# Reading a nanobody's interface with a thioesterase

The target is a PaaI family thioesterase from Comamonadaceae.

Target sequence: MDEEVRLMGLLQQALVSAARTRLNDTARALGATDISVVFTAPARGELQASGQATGGGRSVCFCEAELRDAAGQSVARAMGTFRYRAASGA

The site spans the face of a helix near the N-terminus, the loop and strand that follow it, and parts of neighbouring strands and the C-terminal tail. The binder is a nanobody.

Starting sequence: QVQLVETGGGLVQPGGSLRLSCTASGFTFSDYAMNWVRQAPGKGLEWLSSISDSGELKLYADSVKGRFTISRDNAKNTLYLQMNSLQPDDTAVYFCAKESGSFLFFELDYWGQGTQVTVSS

Predicted starting complex, target first:
């Protein structure tokens, strides 16, 4: 239970980072429209994540992410859709 | 009263290395993911790297993968960026930035003043 929450947090970080690489203006805030997660193996030890943008436009980004353990085994994968928004601060 | 202060920028020759530091105060540093972002002259902001609150997870933009290493020391409230194999197009102001803690709404809510890195022969 706590493990799945931790994995979802790590996947979310990877998805957000991927969305940020897609546009030349990272001051914009992101709102998640949807995130889907598939758990494929138990998490063991240190995890490594990857993420990449797979498409979108000026206002929306489609992203995917994966967590792997130290042995290279896939632990979880995610897909997410994000909207780019104006930055909330001045 | 959140403060982020970057140091370690400077002038370096192509192929050289620099290590940037970012000292944080005014919030519980170990509770938040942290990011490095740069802005080259006349360009937009380019996200470079993020590190999770515990340091367990590190992510890199393709443009810096293999050359830059993010790290943090939660006991010293300090974020680091080790930059190797620097090239002229790495010339930029480098900012550290704090991830907001908001669920499903993600923003870099506090930024440092930035430190200039210039790669030139």

Every structure and binding effect described here is computed, and none is measured. Residues are numbered sequentially along each chain, not by an antibody scheme. Each variant edits the incumbent, the best nanobody so far, which stays in place unless a replacement is announced.

## 1. Positions 33 and 104

In the binder's CDR1, A33 has no steady target contact, while L104 in CDR3 rests against target A32 and shares a backbone hydrogen bond with it. What follows from A to V at position 33 and L to G at position 104?

Prediction: Computed binding goes up sharply, and this variant becomes the incumbent. V33 meets target Q13, and G104 keeps the backbone bond. Elsewhere, binder V37 reaches target T26, binder F103 reaches target Q12, and the backbone of binder L57 bonds to target Q13. Valine may fill a gap while glycine lets the loop settle, but their contributions cannot be separated.

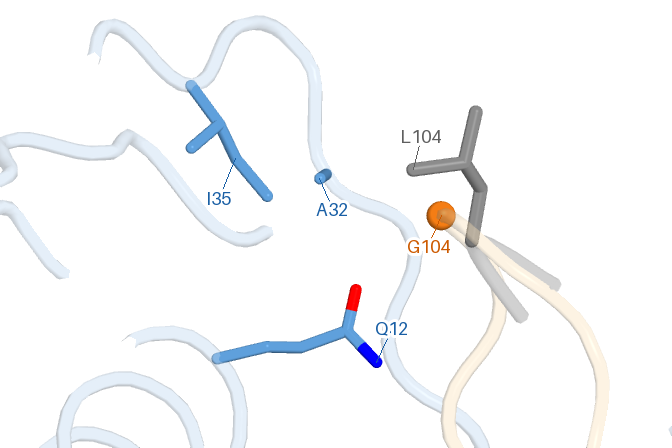
L to G at position 104, with the old side chain gray, the new residue orange, and target Q12, A32 and I35 blue. Throughout, dashed lines are the polar contacts of just the one model drawn; the discussion ignores those that don't recur across predictions.

## 2. Positions 99 and 103

In CDR3, E99 forms a salt bridge with target R20, and F103 lies against target Q12. How do E to K at position 99 and F to N at position 103 fare?

Prediction: Predicted affinity decreases greatly, and no reliable complex emerges. Lysine may repel the arginine, though losing the aromatic ring could also matter.

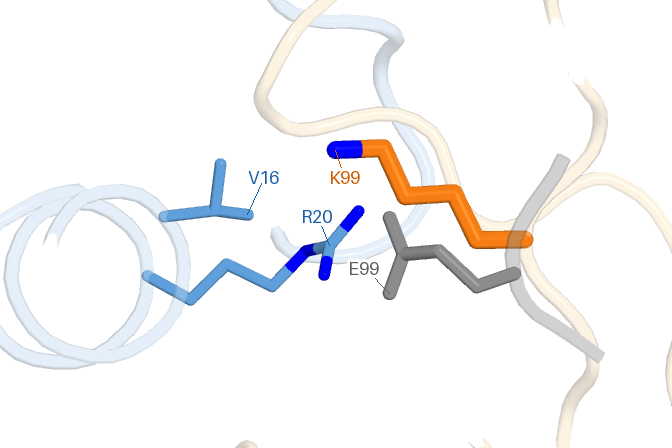
E to K at position 99, overlaid on the incumbent's pose, with target V16 and R20.

## 3. Positions 52 and 99

S52 in CDR2 only grazes target L10 and Q13. What if S to Q at position 52 accompanies E to V at position 99, the partner of target R20?

Prediction: The pair is predicted to be very damaging, leaving the binder's placement uncertain. Valine cannot form the salt bridge, a plausible cause, although glutamine might also crowd the helix.

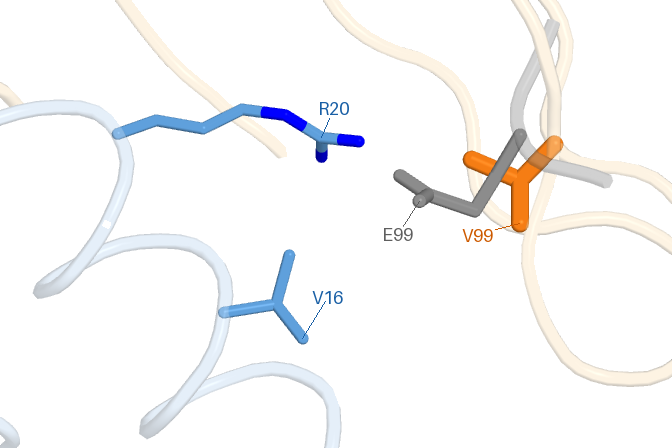
E to V at position 99, overlaid on the incumbent's pose, with target V16 and R20.

## 4. Positions 33 and 52

Binder V33 touches target Q13, and binder S52 skims the same helix. What comes of V to Y at position 33 and S to I at position 52?

Prediction: This variant is inferior by the score. Y33 still touches target Q13, and I52 contacts target L10 and Q13. However, binder S50 loses its hydrogen bond to target S17, and binder L57 loses its hold on target Q13. The added bulk may displace useful neighbours.

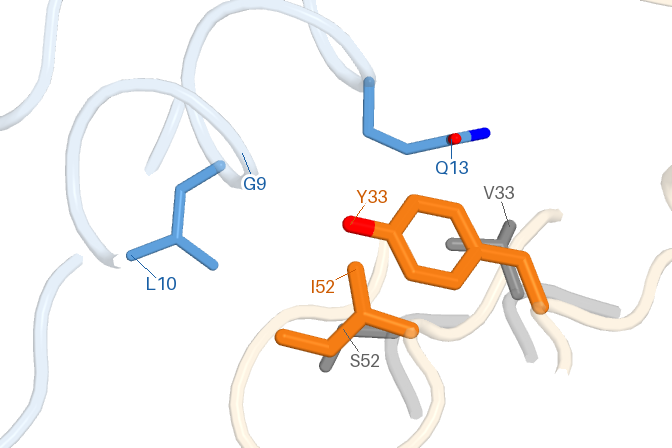
S to I at position 52 and V to Y at position 33, with target G9, L10 and Q13.

## 5. Positions 104 and 108

In CDR3, G104 bonds to the backbone of target A32, and L108 leans on target R20. What about G to L at position 104 with L to R at position 108?

Prediction: Computed binding goes down steeply, with no dependable pose. Arginine beside arginine is probably unfavourable, but restoring leucine may also undo part of the earlier gain.

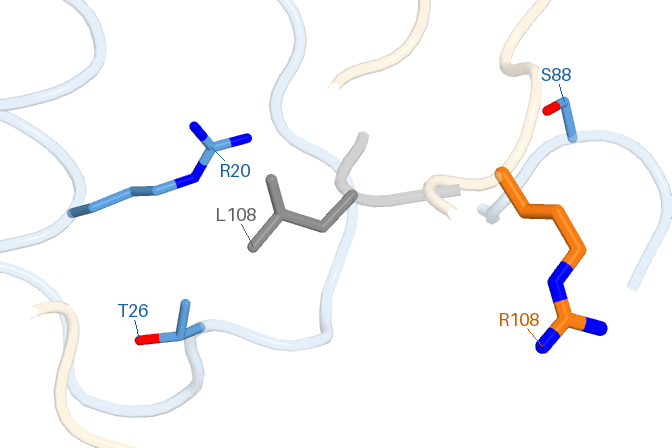
L to R at position 108, overlaid on the incumbent's pose, with target R20, T26 and S88.

## 6. Positions 51 and 56

In CDR2, I51 brushes target Q13, while E56 pairs with target R6 and touches target L10. Where do I to H at position 51 and E to I at position 56 lead?

Prediction: The variant is predicted to bind far more weakly and cannot be placed confidently. The lost salt bridge may be responsible, or histidine may disturb the loop.

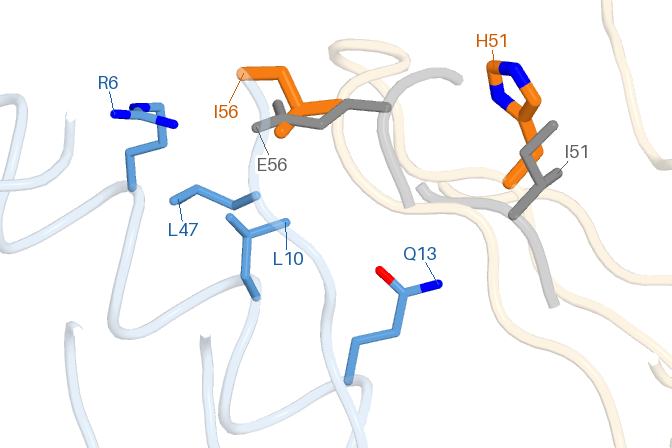
E to I at position 56 and I to H at position 51, with target R6, L10, Q13 and L47.

## 7. Positions 105 and 107

In CDR3, F105 covers target A29, R85, A87 and S88, and E107 touches target A29 and A87. What happens with F to I at position 105 and E to V at position 107?

Prediction: The edits are predicted to be tolerated, with about the same score, and are not kept. I105 retains target R85 and V107 retains target A29, while binder F103 and F106 lose their packing against target Q12 and L30 respectively. This edge of the interface seems fairly permissive.

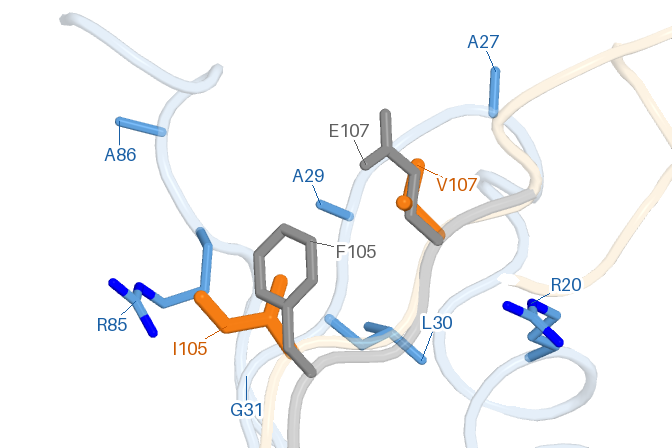
F to I at position 105 and E to V at position 107, with target R20, A27, A29, L30, G31, R85 and A86.

## 8. Position 106

F106 in CDR3 nestles among target Q12, V16, L30 and F82, bonding backbone to backbone with L30. What does the added hydroxyl of F to Y at position 106 do?

Prediction: Predicted affinity decreases sharply. Y106 keeps those contacts and even hydrogen-bonds to target Q12, but binder V37 leaves target T26 and binder L57 loses its bond to target Q13. Fitting a hydroxyl into this largely nonpolar pocket may shift the whole binder.

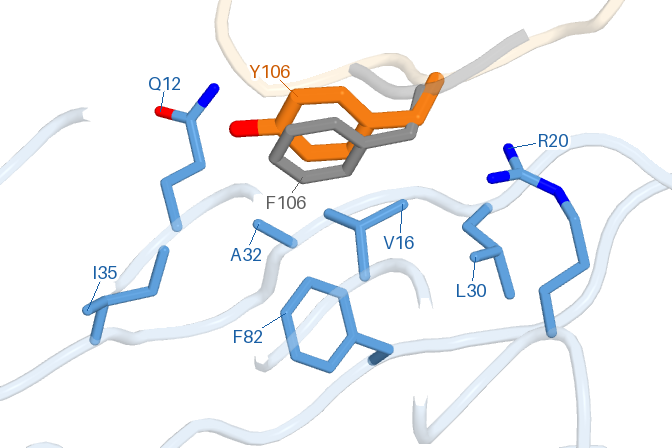
F to Y at position 106, with target Q12, V16, R20, L30, A32, I35 and F82.

## 9. Position 35

N35 in CDR1 makes only glancing contact with target R20. How does N to W at position 35 turn out?

Prediction: It is far inferior by the score and yields no trustworthy complex. There is probably too little room for an indole ring.

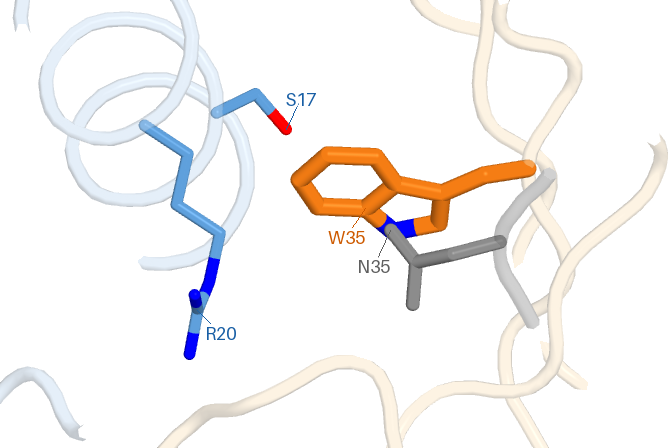
N to W at position 35, with target S17 and R20.

## 10. Positions 33 and 99

Binder V33 sits against target Q13, and binder E99 pairs with target R20. What results from V to I at position 33 and E to A at position 99?

Prediction: Computed binding goes down heavily, and the pose is unresolved. Lysine, valine and alanine at position 99 all accompany large losses, suggesting that the salt bridge matters, though none is tested alone.

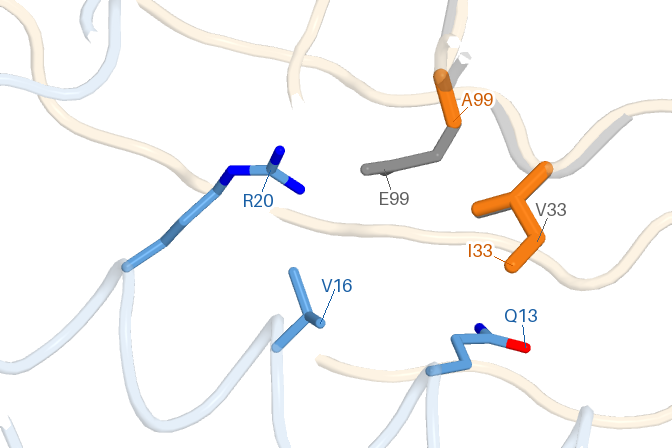
V to I at position 33 and E to A at position 99, overlaid on the incumbent's pose, with target Q13, V16 and R20.

## 11. Positions 54 and 106

S54 in CDR2 has no lasting target contact, while binder F106 fills its pocket. What is the effect of S to W at position 54 and F to L at position 106?

Prediction: The variant is predicted to bind more weakly. W54 finds no steady partner. L106 keeps the backbone bond and touches target Q12 and V16, but no longer packs against target L30 or F82, although binder F103 gains target I35. Leucine probably underfills the pocket.

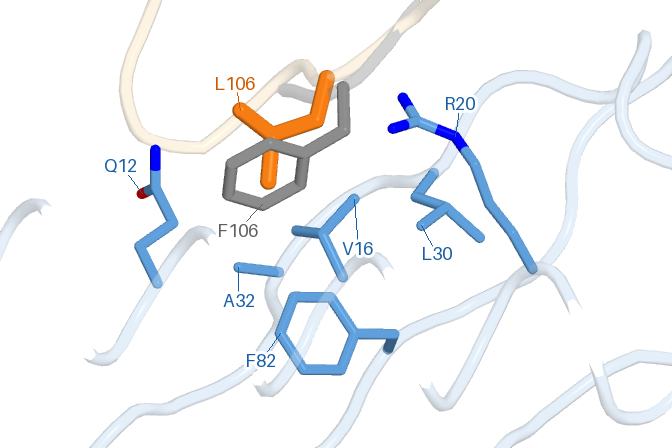
F to L at position 106, with target Q12, V16, R20, L30, A32 and F82.

## 12. Position 50

S50 in CDR2 hydrogen-bonds to target Q13 and S17. What does S to A at position 50 bring?

Prediction: The edit is predicted to be severely damaging, with no convincing pose. Alanine lacks only the hydroxyl, so that group's hydrogen bonds likely help position the binder on the helix.

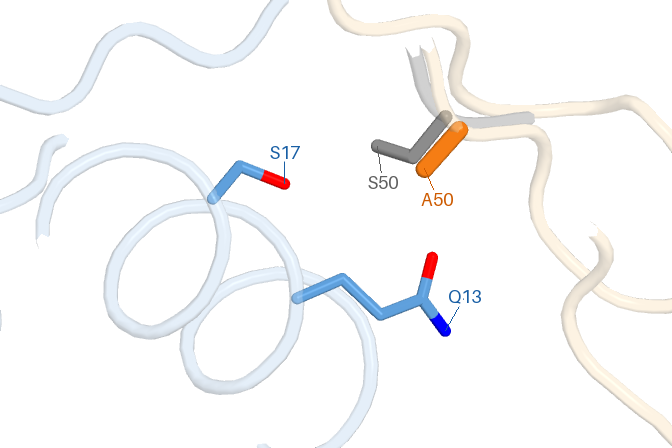
S to A at position 50, with target Q13 and S17.

## 13. Position 59

L59 in CDR2 lies across target Q13, A14 and S17. How does the interface respond to L to D at position 59?

Prediction: Predicted affinity decreases greatly, and the binding geometry is uncertain. Aspartate probably buries a charge where no opposite charge can balance it.

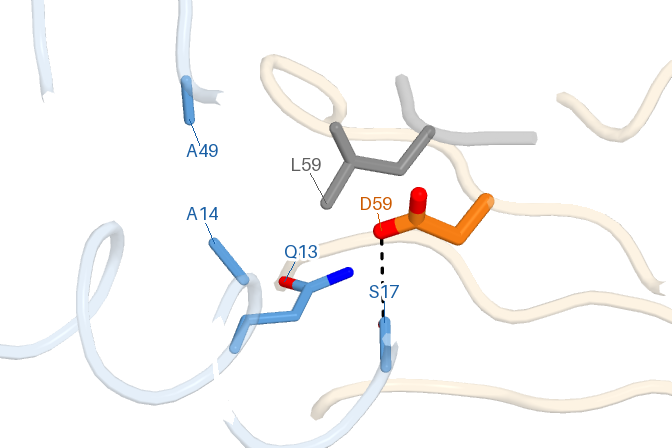
L to D at position 59, with target Q13, A14, S17 and A49.

## 14. Positions 57 and 103

L57 in CDR2 contacts target L10, Q13 and A49, its backbone bonding to Q13, while binder F103 touches target Q12. What follows L to N at position 57 and F to S at position 103?

Prediction: Computed binding goes far down, without a reliable complex. Both edits trade nonpolar surface for polar groups, and either could be costly.

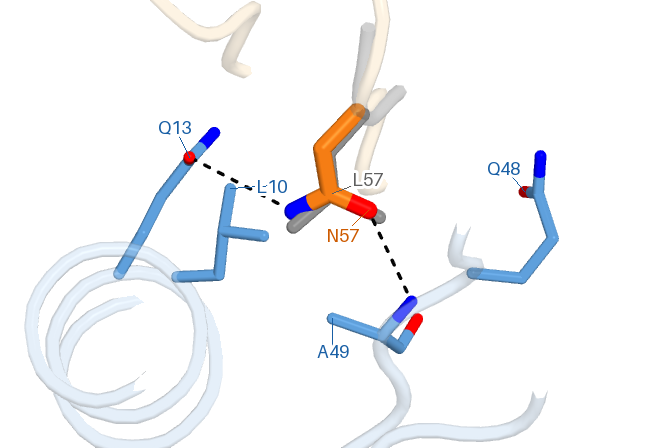
L to N at position 57, with target L10, Q13, Q48 and A49.

## 15. Position 57

What about L to F at position 57, keeping a nonpolar side chain beside target L10, Q13 and A49?

Prediction: The variant is far inferior by the score and has no well-defined placement. Shape seems to count as well as hydrophobicity, since a rigid ring may not fit where leucine does.

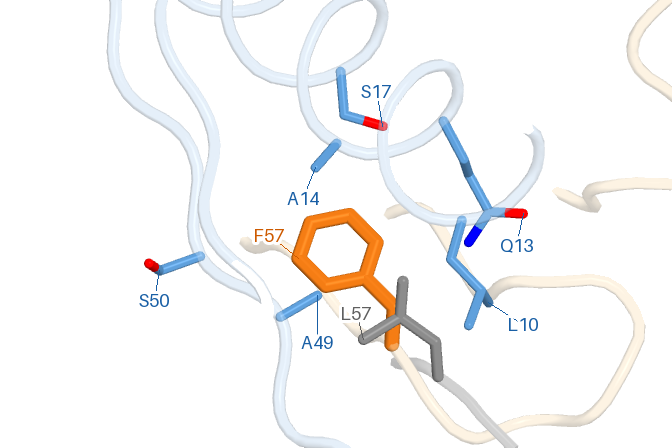
L to F at position 57, with target L10, Q13, A14, S17, A49 and S50.

## 16. Positions 57 and 106

Binder L57 and F106 both contact the target helix. How do L to Q at position 57 and F to Y at position 106 behave together?

Prediction: They are predicted to be highly damaging, and no credible pose appears. The tyrosine already causes a large loss alone, so glutamine's share is unknown.

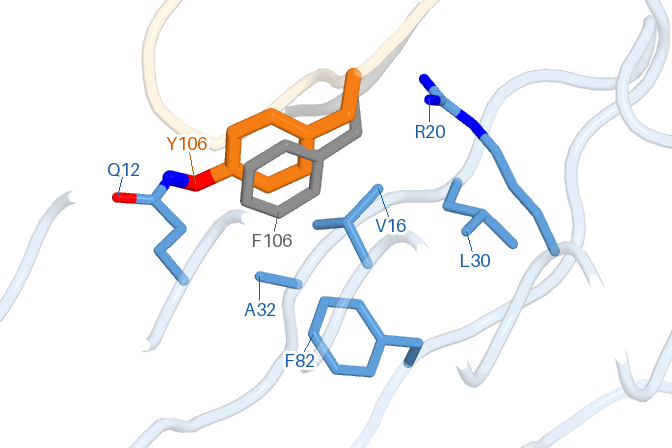
F to Y at position 106, with target Q12, V16, R20, L30, A32 and F82.

## 17. Positions 51 and 105

Binder I51 grazes target Q13, and binder F105 spans target A29, R85, A87 and S88. What of I to Q at position 51 and F to Q at position 105?

Prediction: Predicted affinity decreases. Q51 still grazes target Q13, while Q105 merely brushes target L30 and R85. Lost packing is a plausible cause, though position 51 may contribute.

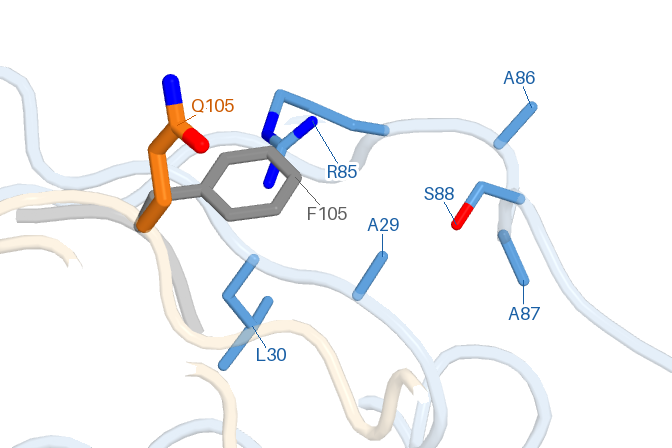
F to Q at position 105, with target A29, L30, R85, A86, A87 and S88.

## 18. Position 105

With the same ring resting on target A29 and the C-terminal stretch, what does F to Y at position 105 do?

Prediction: The variant is predicted to bind more tightly and becomes the incumbent. Y105 packs only against target A29, but binder framework residues L45 and W47 gain backbone hydrogen bonds with target T26, which L45 also presses against. The benefit may come indirectly, from a reseating of the binder.

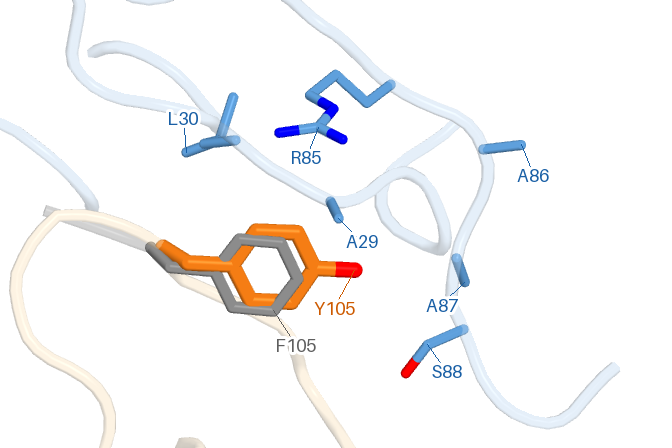
F to Y at position 105, with target A29, L30, R85, A86, A87 and S88.

## 19. Position 103

Binder F103 now only skims target Q12. What happens with F to N at position 103?

Prediction: Computed binding goes down sharply. N103 has no steady target contact, and the new framework contacts with target T26 vanish, although binder Y105 gains target R85. The ring's own contacts do not explain such a loss; it may support the shape of CDR3.

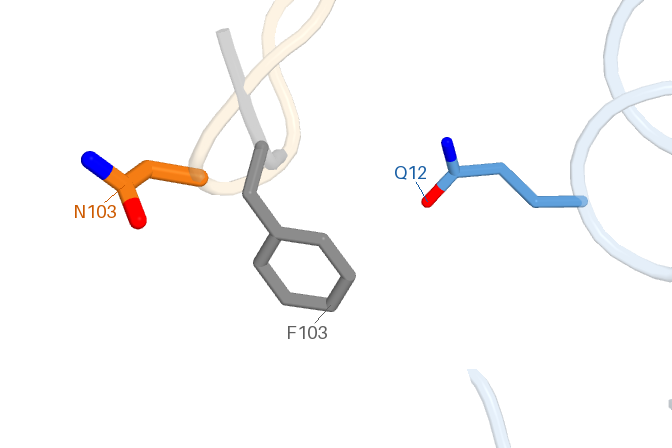
F to N at position 103, with target Q12.

## What this target wants

The best design is variant 18, carrying A to V at position 33, L to G at position 104 and F to Y at position 105. It is far superior to the start by the score, and its predicted interface is moderately confident.

Final sequence: QVQLVETGGGLVQPGGSLRLSCTASGFTFSDYVMNWVRQAPGKGLEWLSSISDSGELKLYADSVKGRFTISRDNAKNTLYLQMNSLQPDDTAVYFCAKESGSFGYFELDYWGQGTQVTVSS

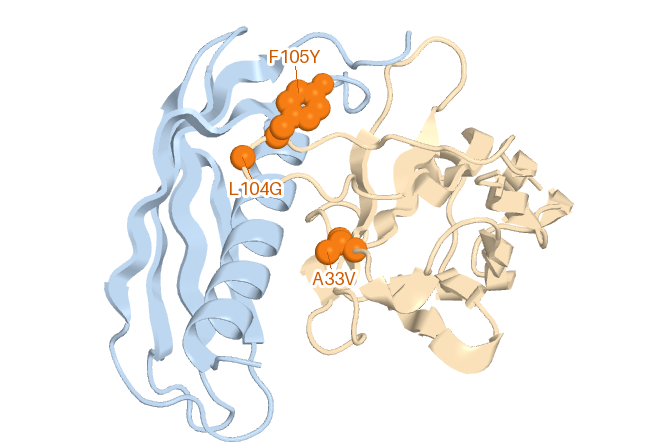
The final complex, with the target pale blue, the binder pale orange, and side chains that differ from the start as orange spheres.

Along the target helix, the predictions favor a binder with a small hydroxyl at position 50 and leucines at 57 and 59. They also appear to favor glutamates at 56 and 99 opposite target R6 and R20. That evidence comes from paired edits, as does the preference for valine at 33 with glycine at 104.

In CDR3, they favor phenylalanine at 106 for the pocket, phenylalanine at 103 and tyrosine at 105, with the backbone bonded to target L30 and A32. Binder framework residues V37, L45 and W47 complete the modelled interface around target T26.

The predictions argue against extra bulk at binder positions 35 and 57, aspartate at 59 and, less certainly, positive charge near target R20. They also treat one edit very differently at adjacent positions: the hydroxyl that is favored at 105 is one to avoid at 106.